# Fitting an antibody to a helical face of a Bordetella protein

The surface covered by this antibody Fv was a mostly helical patch, edged by loops, where charged side chains lay among nonpolar ones. It belongs to the transposase InsH N-terminal domain-containing protein of Bordetella ansorpii, and the sequence used may be just one domain.

Target sequence: MKEPSMNAISMVDLDRTLSMSVARARHRPLLVKNRHKPWVWLVSHETWWRERQYLEYISDTHPLMILRGRLDRLLQDSHRADTLTQLAAQLNLKIDPQVLCRALCLQAAHAIQSIQMLYENIGYNMAYRHFVGVDTCVALWAYAEFEHEVRQIAGCHLVADLIDFAVAQSTAMPRAEGEFRSPGGYDHTVQAGVSISEDCDCGLKCLPPRVR

Starting binder: VH: EVKLHQSGAELVNPGASVKISCKAPGYLFFFLYVEWVKQRPGHGLEWIGEINEQNGETNYNEKFKDKATFTADTSSNTAYMQLSSLTSDDSAVYYCAKGSYNYWGQGTTVTVSS VL: DIELTQSPSSMYASLGERVTITCKASQDVSSYLNWFQQKPGKSPKTLIYHAEFLADGVPSRFSGSGSGQDYSLIISSLEFEDMGIYYCLQSFNYPSTFGGGTKLELK

In silico complex, binder last:
């Protein structure tokens, strides 16, 4: 296969010809090299948004998009949104708490058996990435970071309510009796709210204490 | 339709105790909370409380805190409610529910003889 | 405790009629409000979650609305199988509480 001609420029030449180089990038993506290695791409705003729209297309009738829309309507409530913000602060979460909630909802709604399988499926399944709300062009978190934060948030009453909601609202039908998906089922650790941190007891009490 | 399975009807003497079981199908293990609800004849529904099946944490309605005790056995996917010091006011149908009430048991009738 | 007041306590309606049942909470319950149907001798069946979301397998003639303290269950065109008692439940604050019920009978 013939190696394609690249629209490329060195860091030094970019610095010296900035306006002209940006103009070049408006017409074709421009590869910036640093010390002869690929470093960054300059792309036009139009190209960036067009390509993202193509890569992120999921039908409005896709069951996951319907579920995502219902979950988003529930989370638009200021009380739930504020609760998640407080939870994230109290647990010192690095990952967006809504992303963590949607990942757990996905796990429950699709009977994903472990946190590692959930993580891997988010990694390769474009529909799952869109549902969870992870940028398709960005590397996922380290598994250890994801696992830790999912386990911290999973025991929260609000998160348990969201999981229950997601399962109840899923268009995926429960299998008929006798059509069990797996003998082991879910990872009990994830569904157990796997350790509501004892150090976070104040956090659970500071969230609506009378809300499940 | 998916249902929780509760233990059978109980006829008991005043002052006795009864223990009601609530078993879920294995694929419902991911729901953390079991809710317990009381319904007396001709009365509405009353929330007794809930238990987190995975860690044993409980929340009781103050009205029932000295009446009901919840336990759970995660290995068998079964929750239990024990009612103590039974009186005629405890004669009712008792329900369990999971998944934010998406799944209900069939009910357990407790009759306290006078 | 949060009190839920259902109205009416009972009603008669004809087939095909639009039925509205209301549930008023003594304080804001932030849409943590469910609707149930119970037929004689049967367990309650969930119709609506979180004020507005239809439970799986429930006919589309059922809908829920409301926010804050005021919530409604609507049956757009009454059918014979819709007879029974309807309850609301708030799960916003402990203890969870049920409304007193609305008995719906065929005229």
């Amino acid at each position: 296969m013939k190696e394609p001609s690249m629209n490329a420029i060195s860091m030094v030449d970019l610095d010296r010809t900035l306006s002209m180089s940006v103009a070049r990038a408006r017409h074709r993506p421009l590869l910036v090299k640093n010390r002869h290695k690929p470093w960054v791409w300059l792309v036009s705003h139009e190209t960036w948004w067009r390509e993202r729209q193509y890569l992120e297309y999921i039908s409005d009738t896709h069951p996951l998009m319907i579920l995502r829309g219902r979950l988003d309507r529930l989370l638009q409530d200021s009380h739930r949104a504020d609760t998640l913000t407080q939870l994230a602060a109290q647990l010192n979460l690095k990952i967006d708490p809504q992303v963590l909630c949607r990942a757990l909802c996905l796990q429950a709604a699709h009977a994903i058996q472990s946190i590692q399988m959930l993580y891997e499926n988010i990694g390769y399944n474009m529909a799952y990435r869109h549902f969870v709300g992870v940028d398709t062009c960005v590397a996922l978190w380290a598994y250890a970071e994801f696992e830790h934060e999912v386990r911290q948030i999973a025991g929260c009453h609000l998160v348990a309510d969201l999981i229950d909601f997601a399962v109840a609202q899923s268009t995926a039908m429960p299998r008929a009796e006798g059509e069990f998906r797996s003998p082991g089922g879910y990872d009990h650790t994830v569904q157990a709210g796997v350790s509501i941190s004892e150090d976070c007891d104040c956090g659970l009490k500071c969230l609506p204490p009378r809300v499940r | 339709e998916v249902k929780l399975h509760q233990s059978g009807a109980e006829l008991v003497n005043p002052g006795a105790s009864v223990k009601i079981s609530c078993k879920a199908p294995g694929y419902l293990f991911f729901f953390l909370y079991v809710e317990w609800v009381k319904q007396r004849p001709g009365h509405g529904l009353e929330w007794i409380g809930e238990i987190n099946e995975q860690n044993g944490e409980t929340n009781y309605n103050e009205k029932f805190k000295d009446k009901a005790t919840f336990t759970a056995d995660t290995s068998s996917n079964t929750a239990y409610m024990q009612l103590s010091s039974l009186t005629s006011d405890d004669s009712a149908v008792y329900y369990c529910a999971k998944g934010s009430y998406n799944y209900w048991g069939q009910g357990t009738t407790v009759t306290v003889s006078s | 405790d949060i009190e839920l007041t259902q109205s009416p306590s009972s009603m008669y309606a004809s087939l095909g009629e639009r039925v509205t049942i209301t549930c008023k909470a003594s304080q804001d319950v932030s849409s943590y409000l469910n609707w149930f149907q119970q037929k004689p001798g049967k367990s309650p069946k969930t119709l609506i979650y979180h004020a507005e979301f239809l439970a799986d397998g429930v006919p589309s003639r059922f809908s829920g609305s409301g926010s804050g303290q005021d919530y409604s269950l609507i049956i757009s065109s009454l059918e014979f199988e819709d007879m029974g008692i309807y309850y609301c439940l708030q799960s916003f604050n402990y203890p969870s509480t049920f409304g007193g019920g609305t008995k719906l009978e065929l005229k």

All structures and outcomes here were computed, with each edit's effect inferred from structure prediction rather than measured. HC and LC mark the binder's heavy and light chains, numbered sequentially along each chain and not by an antibody scheme. Each candidate was built on the current lead, initially the starting binder.

1. Compared with the starting binder, the candidate carrying LC His50Phe showed a predicted gain in affinity. In CDR-L2, the histidine had rested on target Leu74 and Phe165 and hydrogen-bonded to target Arg80. Phenylalanine gave up that bond and packed against all three, suggesting that a nonpolar ring suited this spot better. It became the current lead.

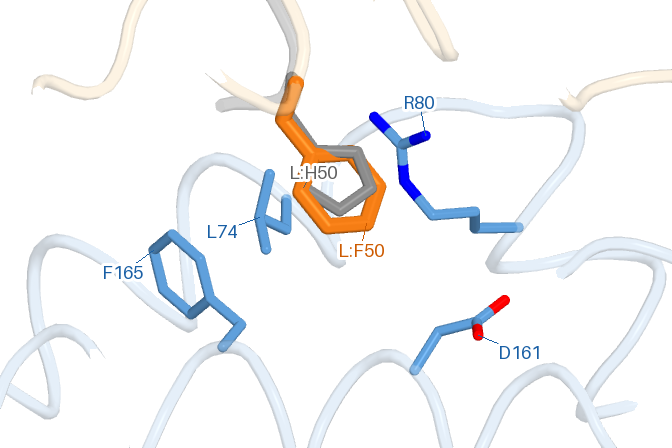
LC His50Phe beside target Leu74, Arg80 and Phe165, with the old side chain in gray, the new one in orange and target residues in blue. Each close-up shows one of several predicted models, with close polar atoms joined by dashes; the text counts only contacts that most of the models share.

2. Introducing HC Tyr101Gln was predicted to leave binding about the same. Neither side chain held a consistent target contact from this CDR-H3 position, so there was probably little to lose, although the binder shifted. The edit was not kept.

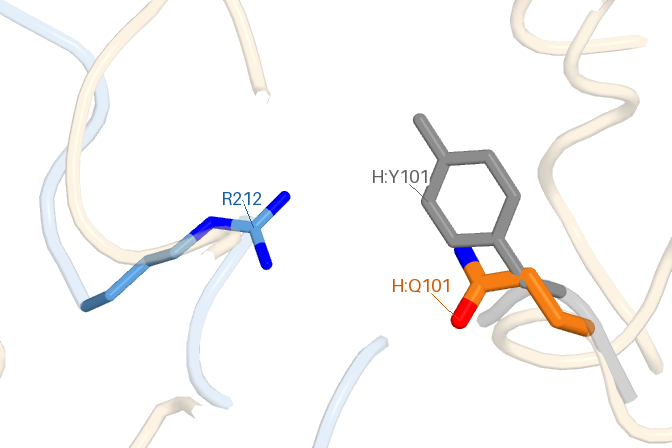
HC Tyr101Gln, shown with target Arg212.

3. With LC Tyr94Trp, the modelled complex seemed more tightly bound. This CDR-L3 residue moved from target Arg210 to target His157, where the broader ring may have offered a better packing surface. The binder also resettled: HC Phe31 reached target Ala168, while HC Leu32 met target Ala160 and took over from HC Ser100 in hydrogen-bonding to target Asp164. The gain may therefore have been partly indirect. The edit joined the current lead.

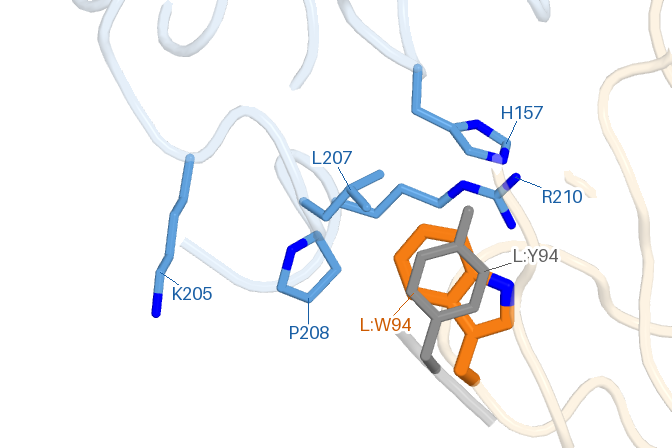
LC Tyr94Trp, shown with target His157 and Arg210.

4. Relative to the current lead, the binder carrying HC Phe30Met showed essentially no change in predicted affinity. In CDR-H1, methionine kept the ring's contacts with target Ala111, Val167 and Tyr186 but lost target His188. A flexible nonpolar chain apparently sufficed, and the current lead stood.

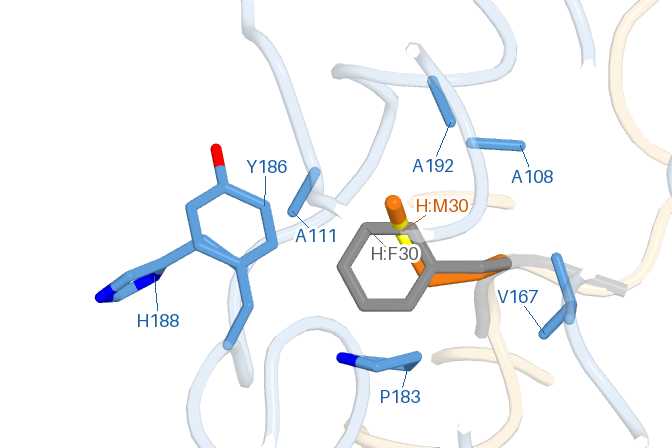
HC Phe30Met among target Ala111, Val167, Tyr186 and His188.

5. Introducing HC Tyr27Arg + HC Ser100Tyr was predicted to lower binding. At position 27, packing on target Thr171 gave way to a hydrogen bond with its backbone. At position 100, where serine had only grazed the target, tyrosine hydrogen-bonded to target Asp161 and lay against Asp164 and Phe165. These richer contacts did not explain the loss, and neither edit could be blamed alone. Both were dropped.

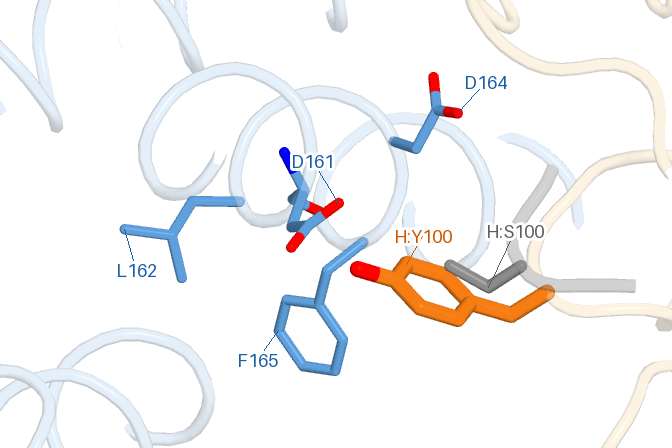
HC Ser100Tyr beside target Asp161, Asp164 and Phe165.

6. With HC Leu32Pro + LC Trp94Tyr, the modelled complex seemed far more loosely bound. The CDR-H1 leucine had packed on target Ala160 and Ile163, with a backbone hydrogen bond to target Asp164. Proline, which lacks a backbone NH and restricts loop shape, merely brushed Ala160. Meanwhile, LC residue 94 left target His157 for Arg212, and HC Tyr33 lost its hydrogen bond to His157 as the binder moved. Undoing the earlier tryptophan gain probably contributed, leaving proline's share uncertain. Neither edit was kept.

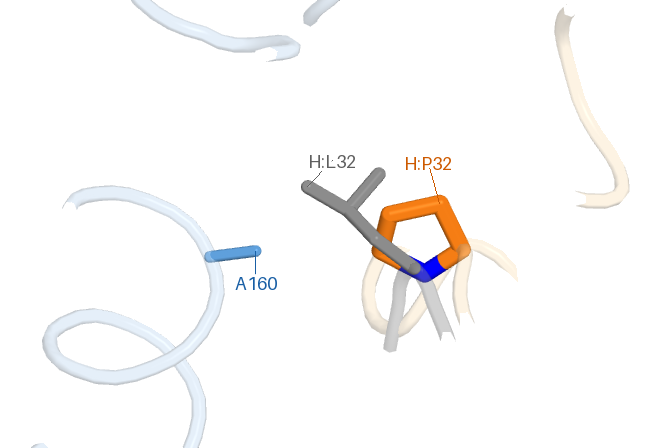
HC Leu32Pro near target Ala160, with the old binder laid onto the new pose.

7. Against the current lead, the binder carrying HC Tyr27Phe showed about the same predicted affinity. The ring stayed on target Thr171 and added target Val167, so the hydroxyl seemed dispensable. The binder shifted, and hydrogen bonding to target Asp164 passed from HC Leu32 back to HC Ser100. The current lead was retained.

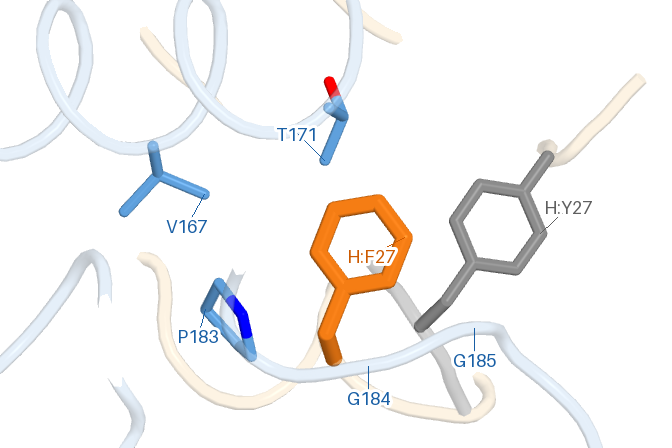
HC Tyr27Phe beside target Val167 and Thr171.

8. Introducing HC Tyr27Phe + HC Asn59Asp was predicted to leave binding intact. This time the phenylalanine found no lasting contact. In CDR-H2, the asparagine had skimmed target His157, whereas aspartate formed a salt bridge with target Arg210. That pairing brought no net benefit, perhaps because HC Phe31 and HC Leu32 lost contacts as the binder moved. The pair was set aside.

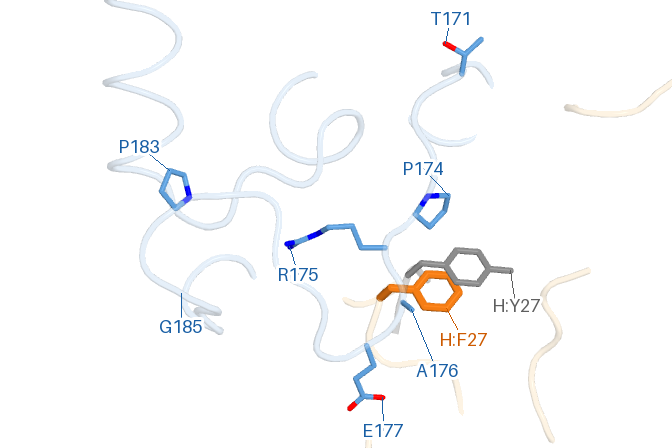
HC Tyr27Phe, shown with target Thr171, Pro183 and Gly185.

9. With LC Ser30Asp, the modelled complex seemed more loosely bound. This CDR-L1 position kept its backbone hydrogen bond to target Arg80 and gained contact with target His79, but it now placed a negative charge near target Asp77. Repulsion was a plausible cause, and the accompanying shift also cost heavy-chain hydrogen bonds to target His157 and Asp164. Serine stayed.

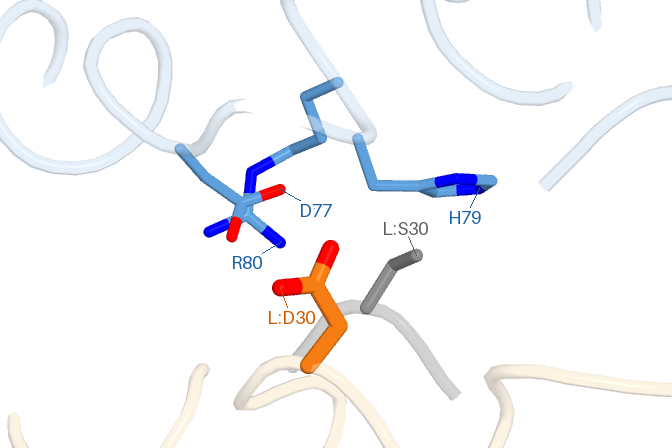
LC Ser30Asp beside target Asp77, His79 and Arg80.

10. Compared with the current lead, the binder carrying HC Gln54Lys showed little change in predicted affinity. Glutamine in CDR-H2 had only brushed target Gln191, and lysine touched that residue and target Ser197 just as lightly. The new charge found no evident partner, and the edit was not adopted.

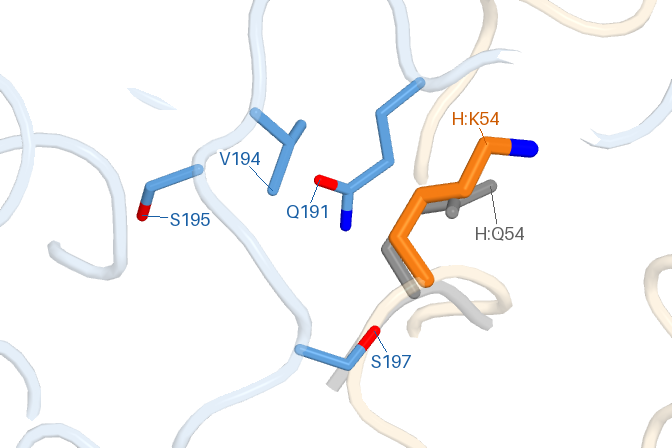
HC Gln54Lys near target Gln191 and Ser197.

11. Introducing HC Phe30Leu was predicted to leave binding much as it was. Like methionine, leucine held on to target Ala111, Val167 and Tyr186 while letting go of His188. Together, these variants suggested that nonpolar bulk served here with or without a ring. Phenylalanine remained.

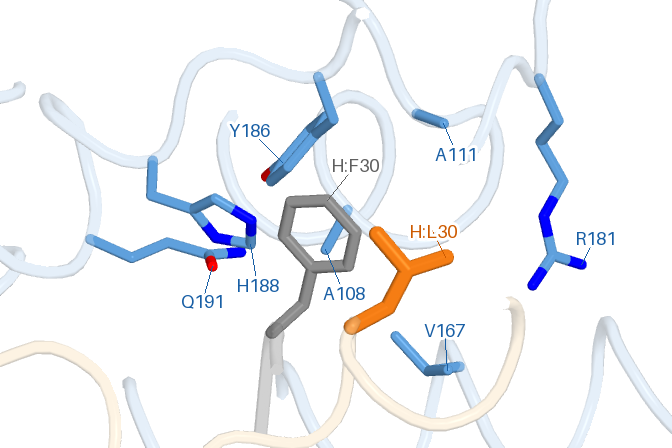
HC Phe30Leu among target Ala111, Val167, Tyr186 and His188.

12. With HC Phe31Leu + LC Phe53Leu, the modelled complex seemed much more loosely bound. In CDR-H1, residue 31 kept target Val167 but exchanged Asp164 and Ala168 for Ile163. In CDR-L2, residue 53 kept target Leu74 and Phe165 but no longer reached Arg70 or Arg73. The binder shifted too. Leucine may have been too small to replace these broad rings, though the pair could not show which mattered more. Both edits were discarded.

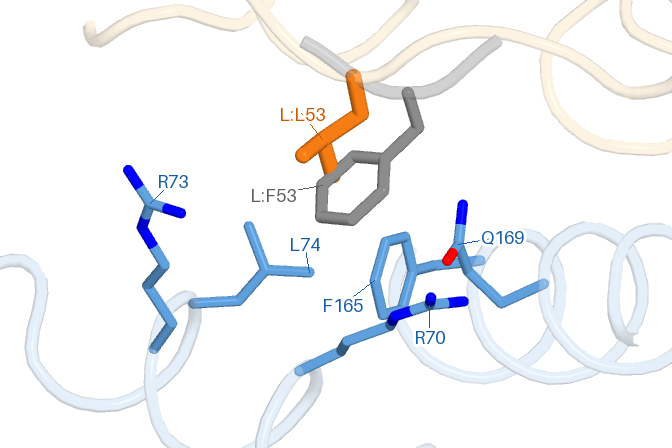
LC Phe53Leu beside target Arg70, Arg73, Leu74 and Phe165.

13. Relative to the current lead, the binder carrying HC Phe29Ser + LC Tyr32Ser showed a gain in predicted affinity. The CDR-H1 phenylalanine had only grazed target His188 and Gln191, and serine still brushed His188. In CDR-L1, tyrosine had packed against and hydrogen-bonded to target Asp161, while serine bonded to target Arg80 instead. Shedding bulk may have let the binder settle into its new position, but neither edit was tested alone. Both entered the current lead.

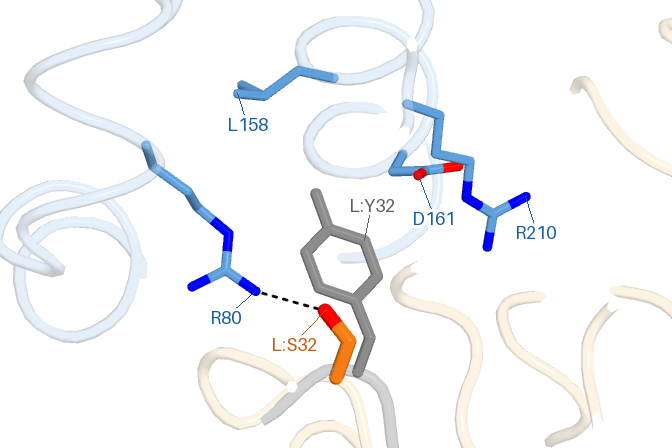
LC Tyr32Ser, shown with target Arg80 and Asp161.

14. Introducing LC Phe53Ala was predicted to lower binding sharply. The ring had spanned target Arg70, Leu74 and Phe165, whereas alanine reached only Phe165. New backbone hydrogen bonds elsewhere in the shifted complex did not compensate. This single edit pointed to a need for a large packing surface here, consistent with the earlier leucine pair. Phenylalanine was retained.

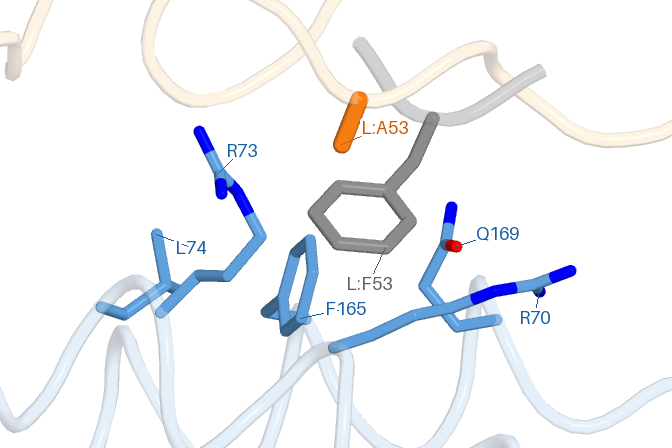
LC Phe53Ala beside target Arg70, Leu74 and Phe165.

15. With HC Leu28Val + HC Leu32Gln, the modelled complex seemed just as tightly bound. Residue 28 lost only a glancing contact with target Thr171. Residue 32 gave up its packing and its backbone bond to target Asp164, and merely skimmed target Ala154, Ala160 and Ile163. Leucine therefore seemed replaceable, although the binder's shift, which brought HC Tyr27 onto target Pro183, may have masked a cost. The current lead stood.

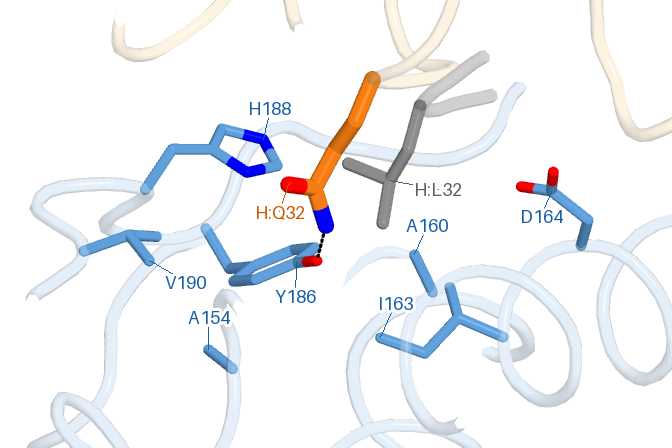
HC Leu32Gln near target Ala154, Ala160, Ile163 and Asp164.

16. Against the current lead, the binder carrying LC Ser91Thr showed no real change in predicted affinity. Serine in CDR-L3 had made no stable contact, while threonine gained a backbone hydrogen bond to target Arg212. That arginine ends the target chain, where mobility could make a bond worth little. The edit was not kept.

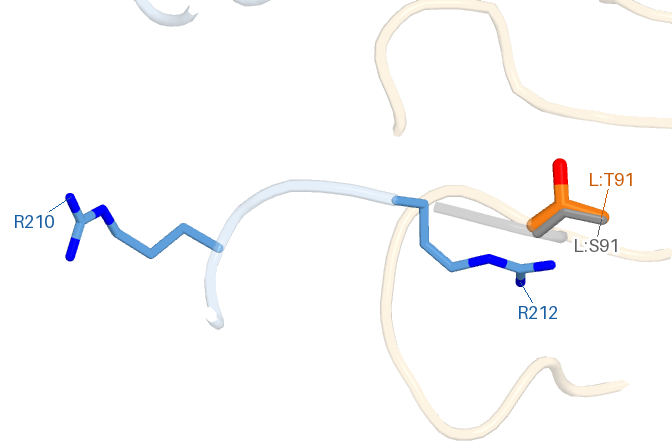
LC Ser91Thr near target Arg210 and Arg212.

17. Introducing LC Phe50Thr was predicted to lower binding. Threonine still touched target Leu74 and Phe165 but lost Arg80, and the binder moved. Since phenylalanine had also outperformed histidine, this site seemed to favor a side chain both large and nonpolar. Phenylalanine stayed.

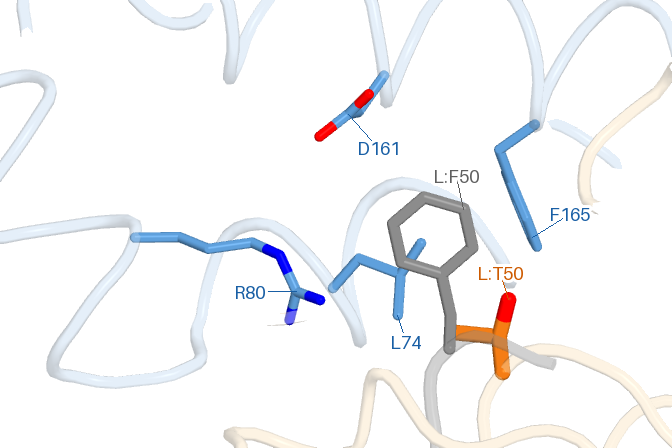
LC Phe50Thr beside target Leu74, Arg80 and Phe165.

The best design overall was candidate 13, carrying LC His50Phe + LC Tyr94Trp + HC Phe29Ser + LC Tyr32Ser. It was predicted to bind far better than the starting binder, with a confidently modelled interface.

Final binder: VH: EVKLHQSGAELVNPGASVKISCKAPGYLSFFLYVEWVKQRPGHGLEWIGEINEQNGETNYNEKFKDKATFTADTSSNTAYMQLSSLTSDDSAVYYCAKGSYNYWGQGTTVTVSS VL: DIELTQSPSSMYASLGERVTITCKASQDVSSSLNWFQQKPGKSPKTLIYFAEFLADGVPSRFSGSGSGQDYSLIISSLEFEDMGIYYCLQSFNWPSTFGGGTKLELK

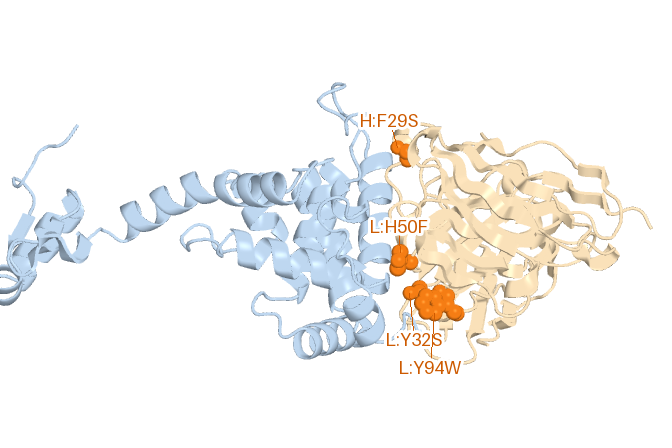
The whole final complex, with the target in pale blue, the binder in pale orange and side chains that differ from the start as orange spheres.

Above all, the predictions favored aromatic rings at LC 50 and LC 53, covering target Leu74 and Phe165 and reaching the flanking Arg80 and Arg70. They also favored tryptophan at LC 94 against target His157, and serines at HC 29 and LC 32 as a pair. HC 30 accepted each bulky nonpolar residue tried near target Tyr186. HC Phe31 lay on target Asp164, Val167 and Ala168, HC Tyr33 hydrogen-bonded to target His157, and LC Glu52 paired with target Arg73, though none was tested alone.

The predictions argued against shrinking the CDR-L2 rings or placing a negative charge at LC 30, beside target Asp77. Proline at HC 32, leucine at HC 31, arginine at HC 27 and tyrosine at HC 100 were suspect only as members of unfavorable pairs. Added polar contacts with target Arg210 or Arg212 brought no predicted gain.